# Substitutions at the interface of a minibinder with an NYN domain-containing protein

The surface covered by the binder comprised a helical face, the loop leading into it and a neighbouring strand of the target, an NYN domain-containing protein from the Terrabacteria group. All structures and changes in binding were computed rather than measured in the laboratory.

Target sequence, possibly a single domain: MPRYNNFAFIDSQNLNLAIRDQGWMLDFARFRIYLRDKYSIQQAFLFIGYVPENHSLYTNLQKQGYIVVFKPTLQLPAGRVKGNVDAELVLHTMIEYPNYDKALIVTGDGDFYCLVEYLIKEDKLLHLMIPQ

Starting 75-residue minibinder: EKFDDVYLRIISSPELIKELRDAIKERFGEDKAIVVAMPFGIDSEGYEHVLIIIEKKFAEEAKELLKEYGEVIEE

Here is the predicted structure of the unmutated complex.
């Protein structure tokens, strides 16, 4: 079959910088079209922390064609909740494993080493994008 | 869903990519072109690969600017 049914799994911490990055803008609508055009991405999962003040952002992302997956945000004394980012992306990549031909992974830190190695071994890694 | 975009990849040093980001905003602004500068990572020679998405009508002007900063590939 010349056509691919590929999925994207996107860690937004390094893509969505309107909140924490000075002046750097990402046009998520155009990026979604790019993923469809160049990588045949049929479903794009975007993993993002839930902040009540940003609910219009999440609505716009959904309108733009992303499946928004919220990471758990428990108000514990830790201050930063980083460990759950990796778990949610890996979990959903594997839950959807039977549903896609290949996966495109977008991550900012490149620490998904076990997932990436497994997908390469199974010939299910389409591409790895590491924004720096 | 109907954008008439061209996809350009620029390959350059991290220092020049940082300068390019400012140059793109100065030349095109936000009202003429849409720029998505997302690195594809660093290749084995230490160069960054960055995606630029821009409306077709600005593509030639964008290529001219990008060539000042590195190697340009139209995707």
């Amino acid at each position: 079959m010349p056509r691919y049914n590929n999925f994207a799994f996107i860690d937004s911490q390094n893509l969505n910088l309107a909140i924490r990055d000075q002046g750097w803008m990402l046009d998520f609508a155009r990026f979604r079209i790019y993923l469809r055009d160049k990588y045949s991405i049929q479903q794009a999962f975007l993993f993002i922390g839930y902040v009540p003040e940003n609910h219009s952002l999440y609505t716009n992302l959904q309108k733009q064609g992303y499946i928004v997956v919220f990471k758990p945000t428990l108000q514990l004394p830790a201050g930063r909740v980083k460990g759950n980012v990796d778990a949610e992306l890996v979990l959903h990549t594997m839950i959807e494993y039977p549903n896609y031909d290949k996966a495109l992974i977008v991550t900012g830190d490149g620490d998904f080493y076990c997932l990436v190695e497994y997908l390469i071994k199974e010939d299910k890694l389409l591409h790895l994008m590491i924004p720096q | 869903e109907k954008f008439d975009d061209v996809y350009l990849r620029i390959i350059s040093s991290p220092e020049l990519i940082k300068e390019l980001r400012d140059a793109i905003k100065e030349r095109f602004g936000e009202d003429k072109a849409i720029v998505v500068a997302m690195p594809f990572g660093i290749d084995s020679e230490g160069y960054e690969h960055v995606l630029i998405i821009i409306e077709k009508k600005f593509a030639e002007e964008a290529k001219e600017l990008l060539k000042e900063y590195g190697e340009v590939i139209e995707e």

Initially, the binder's first and third strands faced the target helix bearing Arg30, Tyr34 and Asp37. Its first helix and second strand met the target loop from Gly23 to Asp27, and that strand continued towards target Met129 and Pro131. Each variant was made from the best design so far.

## The central sheet and its flanking helix

Comparison of F40L+L51M with the starting design gave the advantage in predicted binding to the start. Binder Phe40 had rested against target Met129, and binder Leu51 against target Tyr34. Both replacements were hydrophobic, suggesting that shape mattered at one or both sites, but the variant could not be placed reliably on the target.

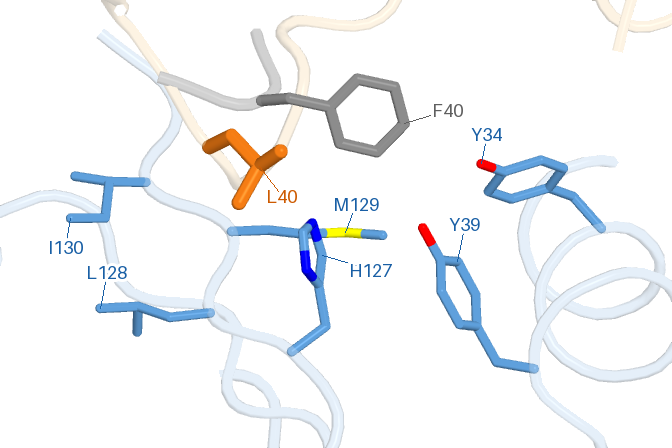
F40L, overlaid on the earlier pose near target Tyr34, Met129 and Ile130, with the old side chain gray, the new one orange and target residues blue. These views use one predicted model apiece and draw its polar contacts as dashes; the description keeps to bonds found in a majority of the models.

If tested, K25F+E48D would be expected to fall far behind the starting design. Binder Lys25 had donated a hydrogen bond to the backbone of target Gly23, while binder Glu48 only grazed target Gln132. A phenylalanine side chain cannot make that bond, a possible cost that remained unconfirmed without a dependable model of the complex.

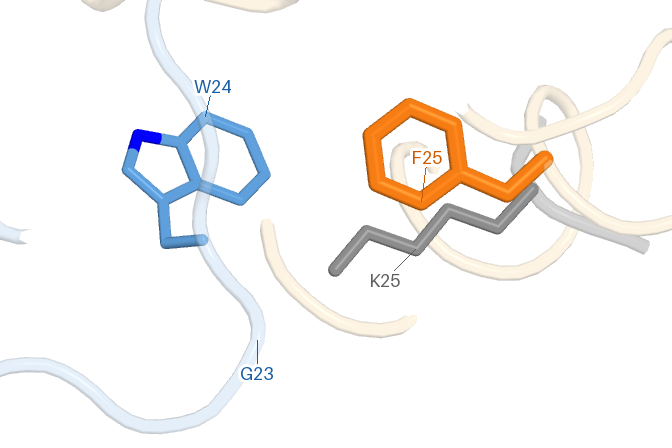
K25F, overlaid on the earlier pose beside target Gly23 and Trp24.

With I34T+F40W, predicted affinity was roughly retained. Binder Thr34 lay against target Asp27 and Arg30, where isoleucine had only brushed the arginine, and Trp40 reached target Phe31 and Tyr34 as well as Met129. Binder Met38, however, lost target Leu15. The added contacts brought no net benefit, and the starting design was kept.

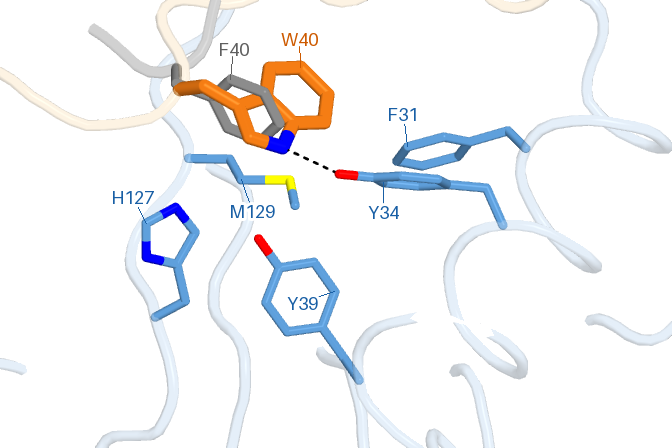
F40W among target Phe31, Tyr34 and Met129.

Set against R21Q+E75Q, the starting design held the advantage in modelled binding. Binder Arg21 had lain against target Trp24, and binder Glu75 against target Lys38. Glutamine removed charges suited to an aromatic ring and a lysine, respectively, although the variant's placement was too uncertain to show whether either loss mattered.

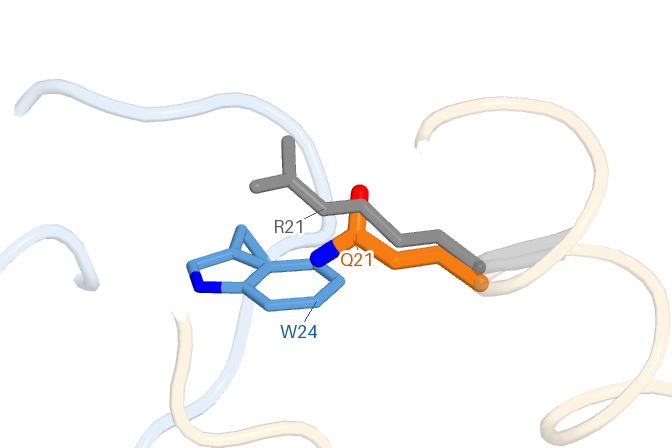
R21Q, superimposed on the earlier pose next to target Trp24.

E30I+M38V was expected to come out about level with the starting design. Binder Met38 had reached target Leu15, Phe31 and Pro131, of which the shorter valine kept only Pro131. Meanwhile, binder Ile30 settled against target Met25, which glutamate had scarcely reached, and binder Ile24 gained target Trp24. These hydrophobic gains and losses may have cancelled; neither substitution was carried forward.

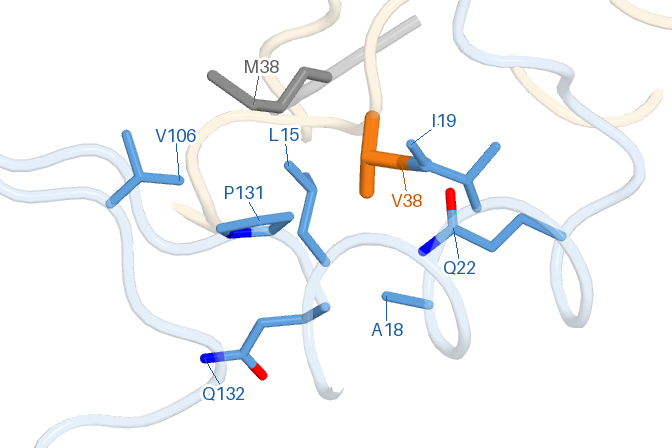
M38V with target Leu15, Ile19 and Pro131.

## The second strand and the target backbone

With A33E+V36N, predicted affinity improved greatly, and this variant became the best design so far. Binder Asn36 preserved valine's contacts with target Leu26 and Asp27 and added a hydrogen bond to the Asp27 backbone. Binder Glu33 just reached target Arg30, whereas alanine had had no stable partner. Binder Ile24, Lys32 and Pro39 also gained contacts with target Trp24, Met25 and Gln22, respectively. An amide satisfying exposed loop backbone was a plausible explanation, though the two substitutions were not separated.

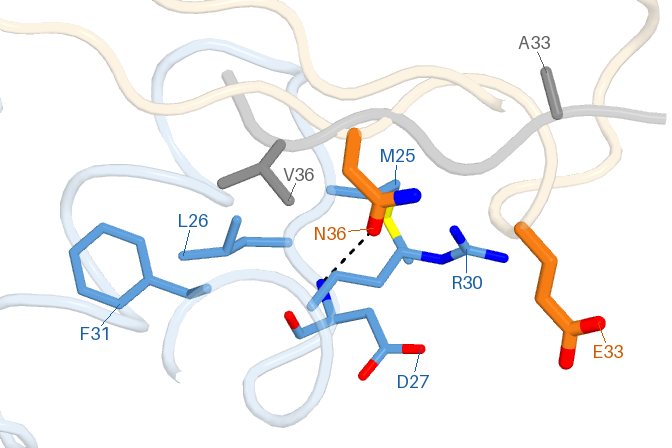
A33E+V36N beside target Leu26, Asp27 and Arg30.

Between N36V+A37I and the best design so far, computed binding strongly favored the latter. Valine removed the binder amide that bonded to target Asp27. Binder Ala37 had sat against target Trp24 and shared a backbone hydrogen bond with target Met25, a close approach that branched isoleucine might obstruct. No trustworthy bound arrangement emerged to distinguish these effects.

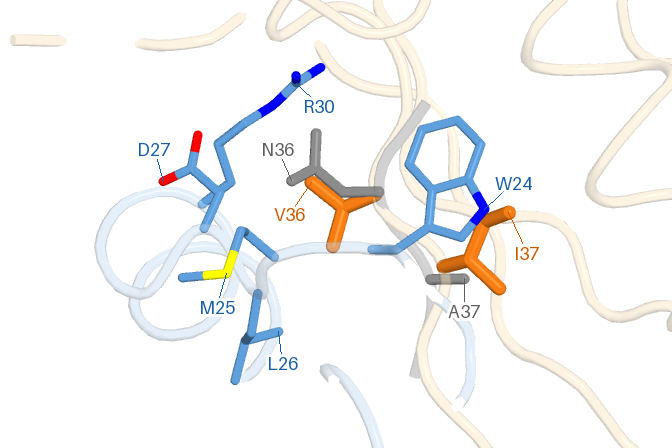
N36V+A37I along target Trp24, Met25, Leu26 and Asp27.

In a test, R21M+F40Y would be expected to trail the best design so far by a wide margin. Binder Met21 kept target Trp24 but lost arginine's contacts with Gln22 and Gly23, including a hydrogen bond to the Gln22 backbone. Binder Tyr40 retained target Met129, hydrogen-bonded to Tyr34 and paired its backbone with Ile130. Elsewhere, binder Lys25 bonded to the target Gly23 backbone, while binder Phe3 and Ile52 lost target Ala29 and Trp24, respectively. The losses around the loop may have outweighed the new bonds.

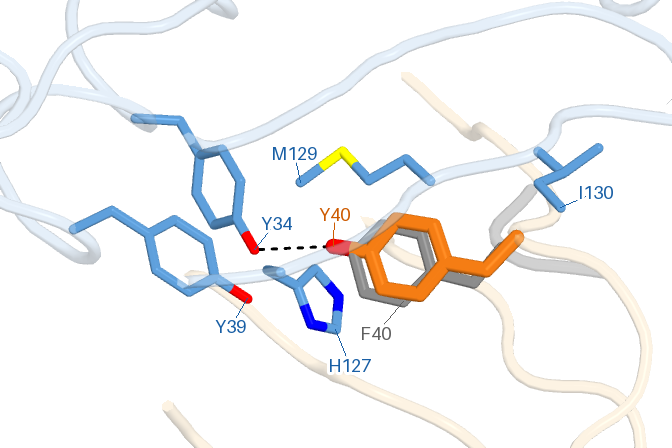
F40Y near target Tyr34, Met129 and Ile130.

Predicted affinity was diminished by R9S+I42S. Binder position 9 had no persistent target contact with either side chain, and Ser42 gave up only isoleucine's marginal contact with target Gln132. The contacts did not explain this decline.

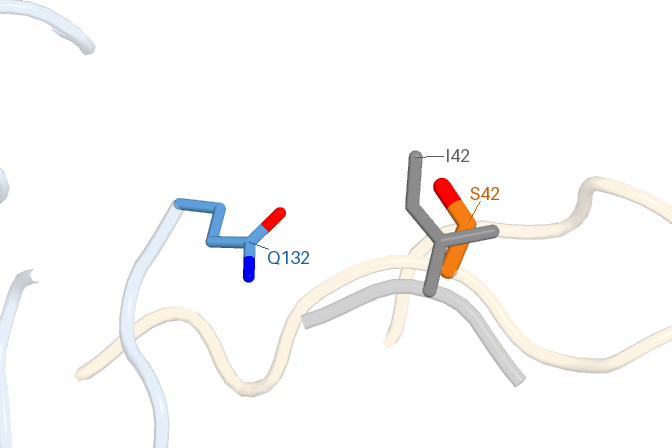
I42S with target Gln132.

## The target helix and adjoining strand

Against F3N+A37Q, the best design so far had a large advantage in predicted binding. Binder Phe3 had covered target Ala29, Arg30 and Ile33; asparagine kept only Ile33 and added a hydrogen bond to target Asp37. Binder Gln37 preserved alanine's contacts with target Trp24 and Met25. Target Arg30 gained contacts with binder Lys32 and Asn36 but lost its salt bridge to Glu55, and binder Met38 lost target Ile19. Reduced aromatic cover of the helix could have contributed, as could the added bulk at binder position 37.

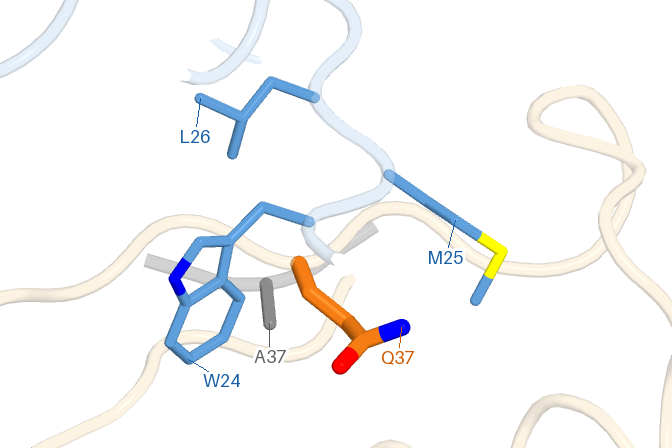
A37Q beside target Trp24, Met25 and Leu26.

D5N+Y7F was expected to finish far behind the best design so far. Binder Asp5 had formed a salt bridge with target Arg30, while binder Tyr7 contacted target Tyr34 and hydrogen-bonded to Asp37. The substitutions nearly preserved shape but removed a charge and a hydroxyl. This suggested that at least one polar interaction mattered, although the new contacts could not be assigned reliably.

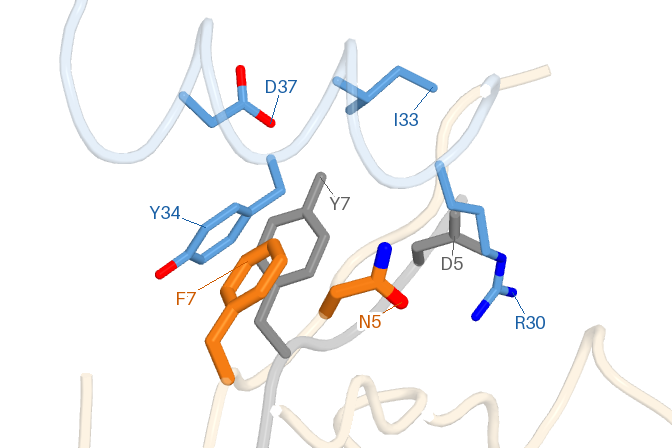
D5N+Y7F facing target Arg30, Ile33, Tyr34 and Asp37.

With I42F+L51W, computed affinity fell sharply. Binder Ile42 had been at the fringe of the interface near target Gln132, and binder Leu51 had fitted against target Tyr34. Tryptophan may have crowded the helix, but no convincing complex was available to support that inference.

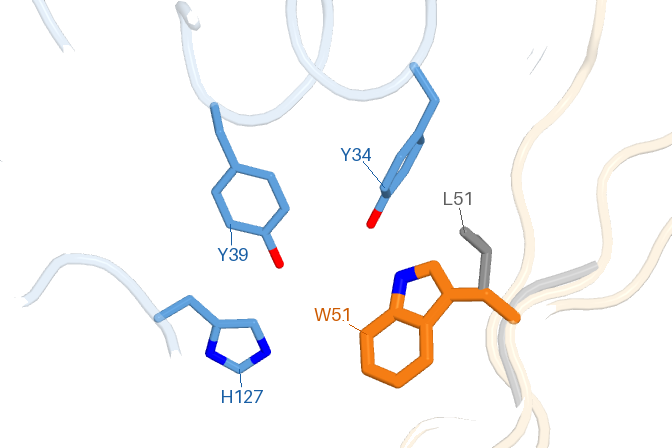
L51W, overlaid on the earlier pose near target Tyr34, Tyr39 and His127.

Comparison of I34N+F40I with the best design so far gave the advantage in predicted binding to the variant, and both substitutions were carried forward. Binder Asn34 lightly touched target Met25, where isoleucine had made no lasting contact. Binder Ile40 kept phenylalanine's contact with target Met129 and added a backbone hydrogen bond with Ile130. That bond had also appeared with Tyr40, so it did not guarantee improvement. Repacking may have helped: binder Met38 exchanged target Pro131 for Leu26, and binder Leu51 gained target Phe31, although binder Lys32 and Ile52 lost target Met25 and Trp24, respectively.

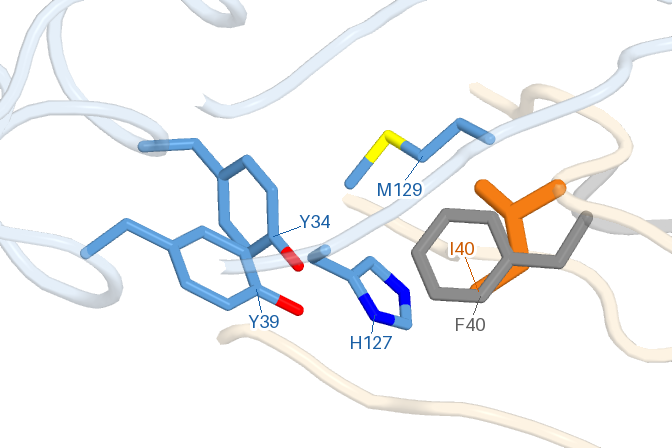
F40I among target Tyr34, Tyr39, His127 and Met129.

## The target loop from Gly23 to Asp27

If tested, K25Y+K67E would be expected to come out ahead of the best design so far, which it therefore replaced. Binder Lys25 had by then only skimmed target Gly23, whereas Tyr25 lay against target Trp24 and Met25 and hydrogen-bonded to the Met25 backbone. Binder Lys32 gained target Met25, Leu26 and Asp27, while binder Arg21, Ile24 and Met38 shed some packing. Tyrosine's hydroxyl might explain the contrast with the earlier Phe25 variant, though the backgrounds differed. Binder position 67 made no stable target contact before or after, but an indirect effect of its charge reversal remained possible.

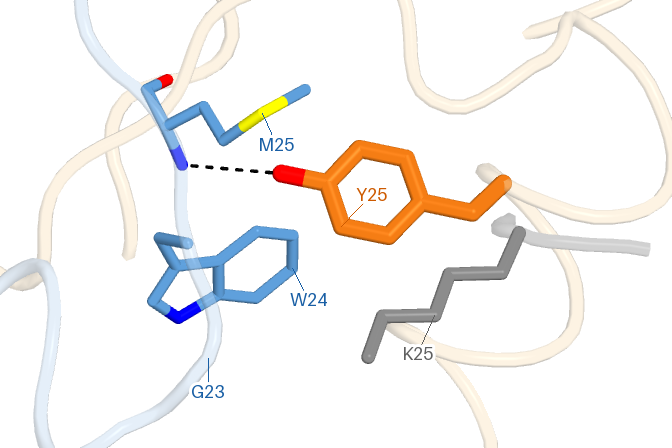
K25Y beside target Gly23, Trp24 and Met25.

Modelled affinity was greatly diminished by N36I+E55Q. Binder Ile36 still touched target Asp27 but lost the hydrogen bond to its backbone and the contact with Leu26. Binder Gln55 scarcely reached target Arg30, with which glutamate had formed a salt bridge, and binder Phe3 lost target Ala29 and Ile33. New packing on target Trp24 and a salt bridge from binder Glu75 to target Lys38 apparently did not compensate.

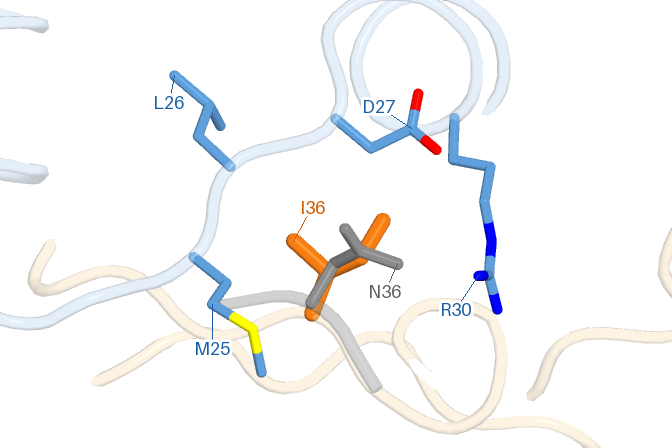
N36I near target Leu26, Asp27 and Arg30.

Between K32N+N36L and the best design so far, predicted binding lay heavily in favor of the latter. Binder Lys32 had run along target Met25, Leu26 and Asp27, with its backbone bonded to Arg30; asparagine held none of these contacts. Binder Leu36 touched target Asp27 and Phe31 but lost Leu26 and the backbone hydrogen bond. Binder Tyr25 also lost target Trp24 and its bond to Met25, suggesting that the fit to the loop was disturbed despite some new contacts from the same binder helix.

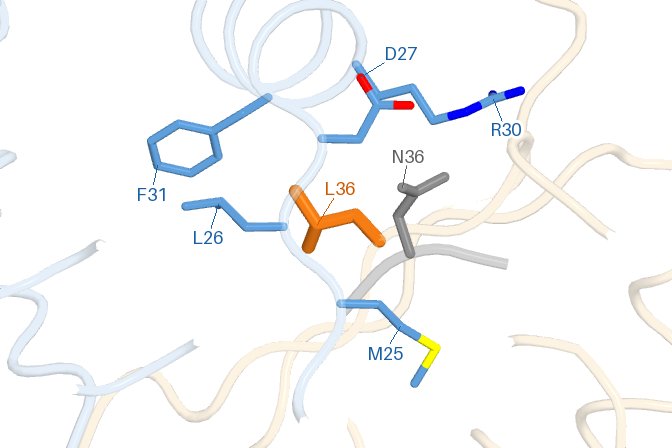
N36L with target Leu26, Asp27 and Phe31.

## The interface as a whole

The best design overall carried K25Y+A33E+I34N+V36N+F40I+K67E. It was predicted to bind far better than the start, and its interface was modelled with confidence.

Final sequence: EKFDDVYLRIISSPELIKELRDAIYERFGEDKENVNAMPIGIDSEGYEHVLIIIEKKFAEEAKELLEEYGEVIEE

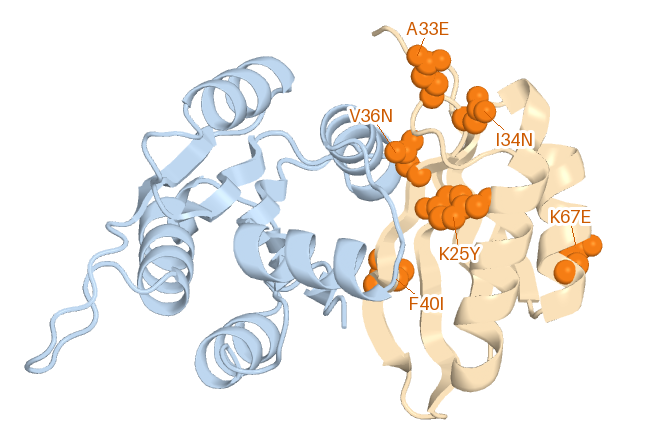
The final complex, with the target pale blue, the binder pale orange and side chains that differ from the start as orange spheres.

Because substitutions came in pairs, preferences at single positions remained inferences. At the target loop, the predictions favored packing combined with hydrogen bonds to the backbone, supplied by binder Arg21, Tyr25 and Asn36 and supported by a long Lys32 and a small Ala37. Every variant that replaced Asn36 with an aliphatic residue fared far worse.

Along the target helix, the predictions favored an aromatic binder Phe3, acidic Asp5 and Glu55 around target Arg30, and a hydroxyl-bearing binder Tyr7 opposite target Asp37. Across that helix and the adjoining strand, they favored moderately sized hydrophobic side chains, namely binder Met38, Ile40, Leu51 and Ile53; variants with larger aromatics at positions 40 or 51 brought no gain. The changes they most consistently disfavored involved neutralizing the partners of target Arg30, enlarging binder Ala37, or exchanging a hydrogen bond to the target loop for hydrophobic bulk.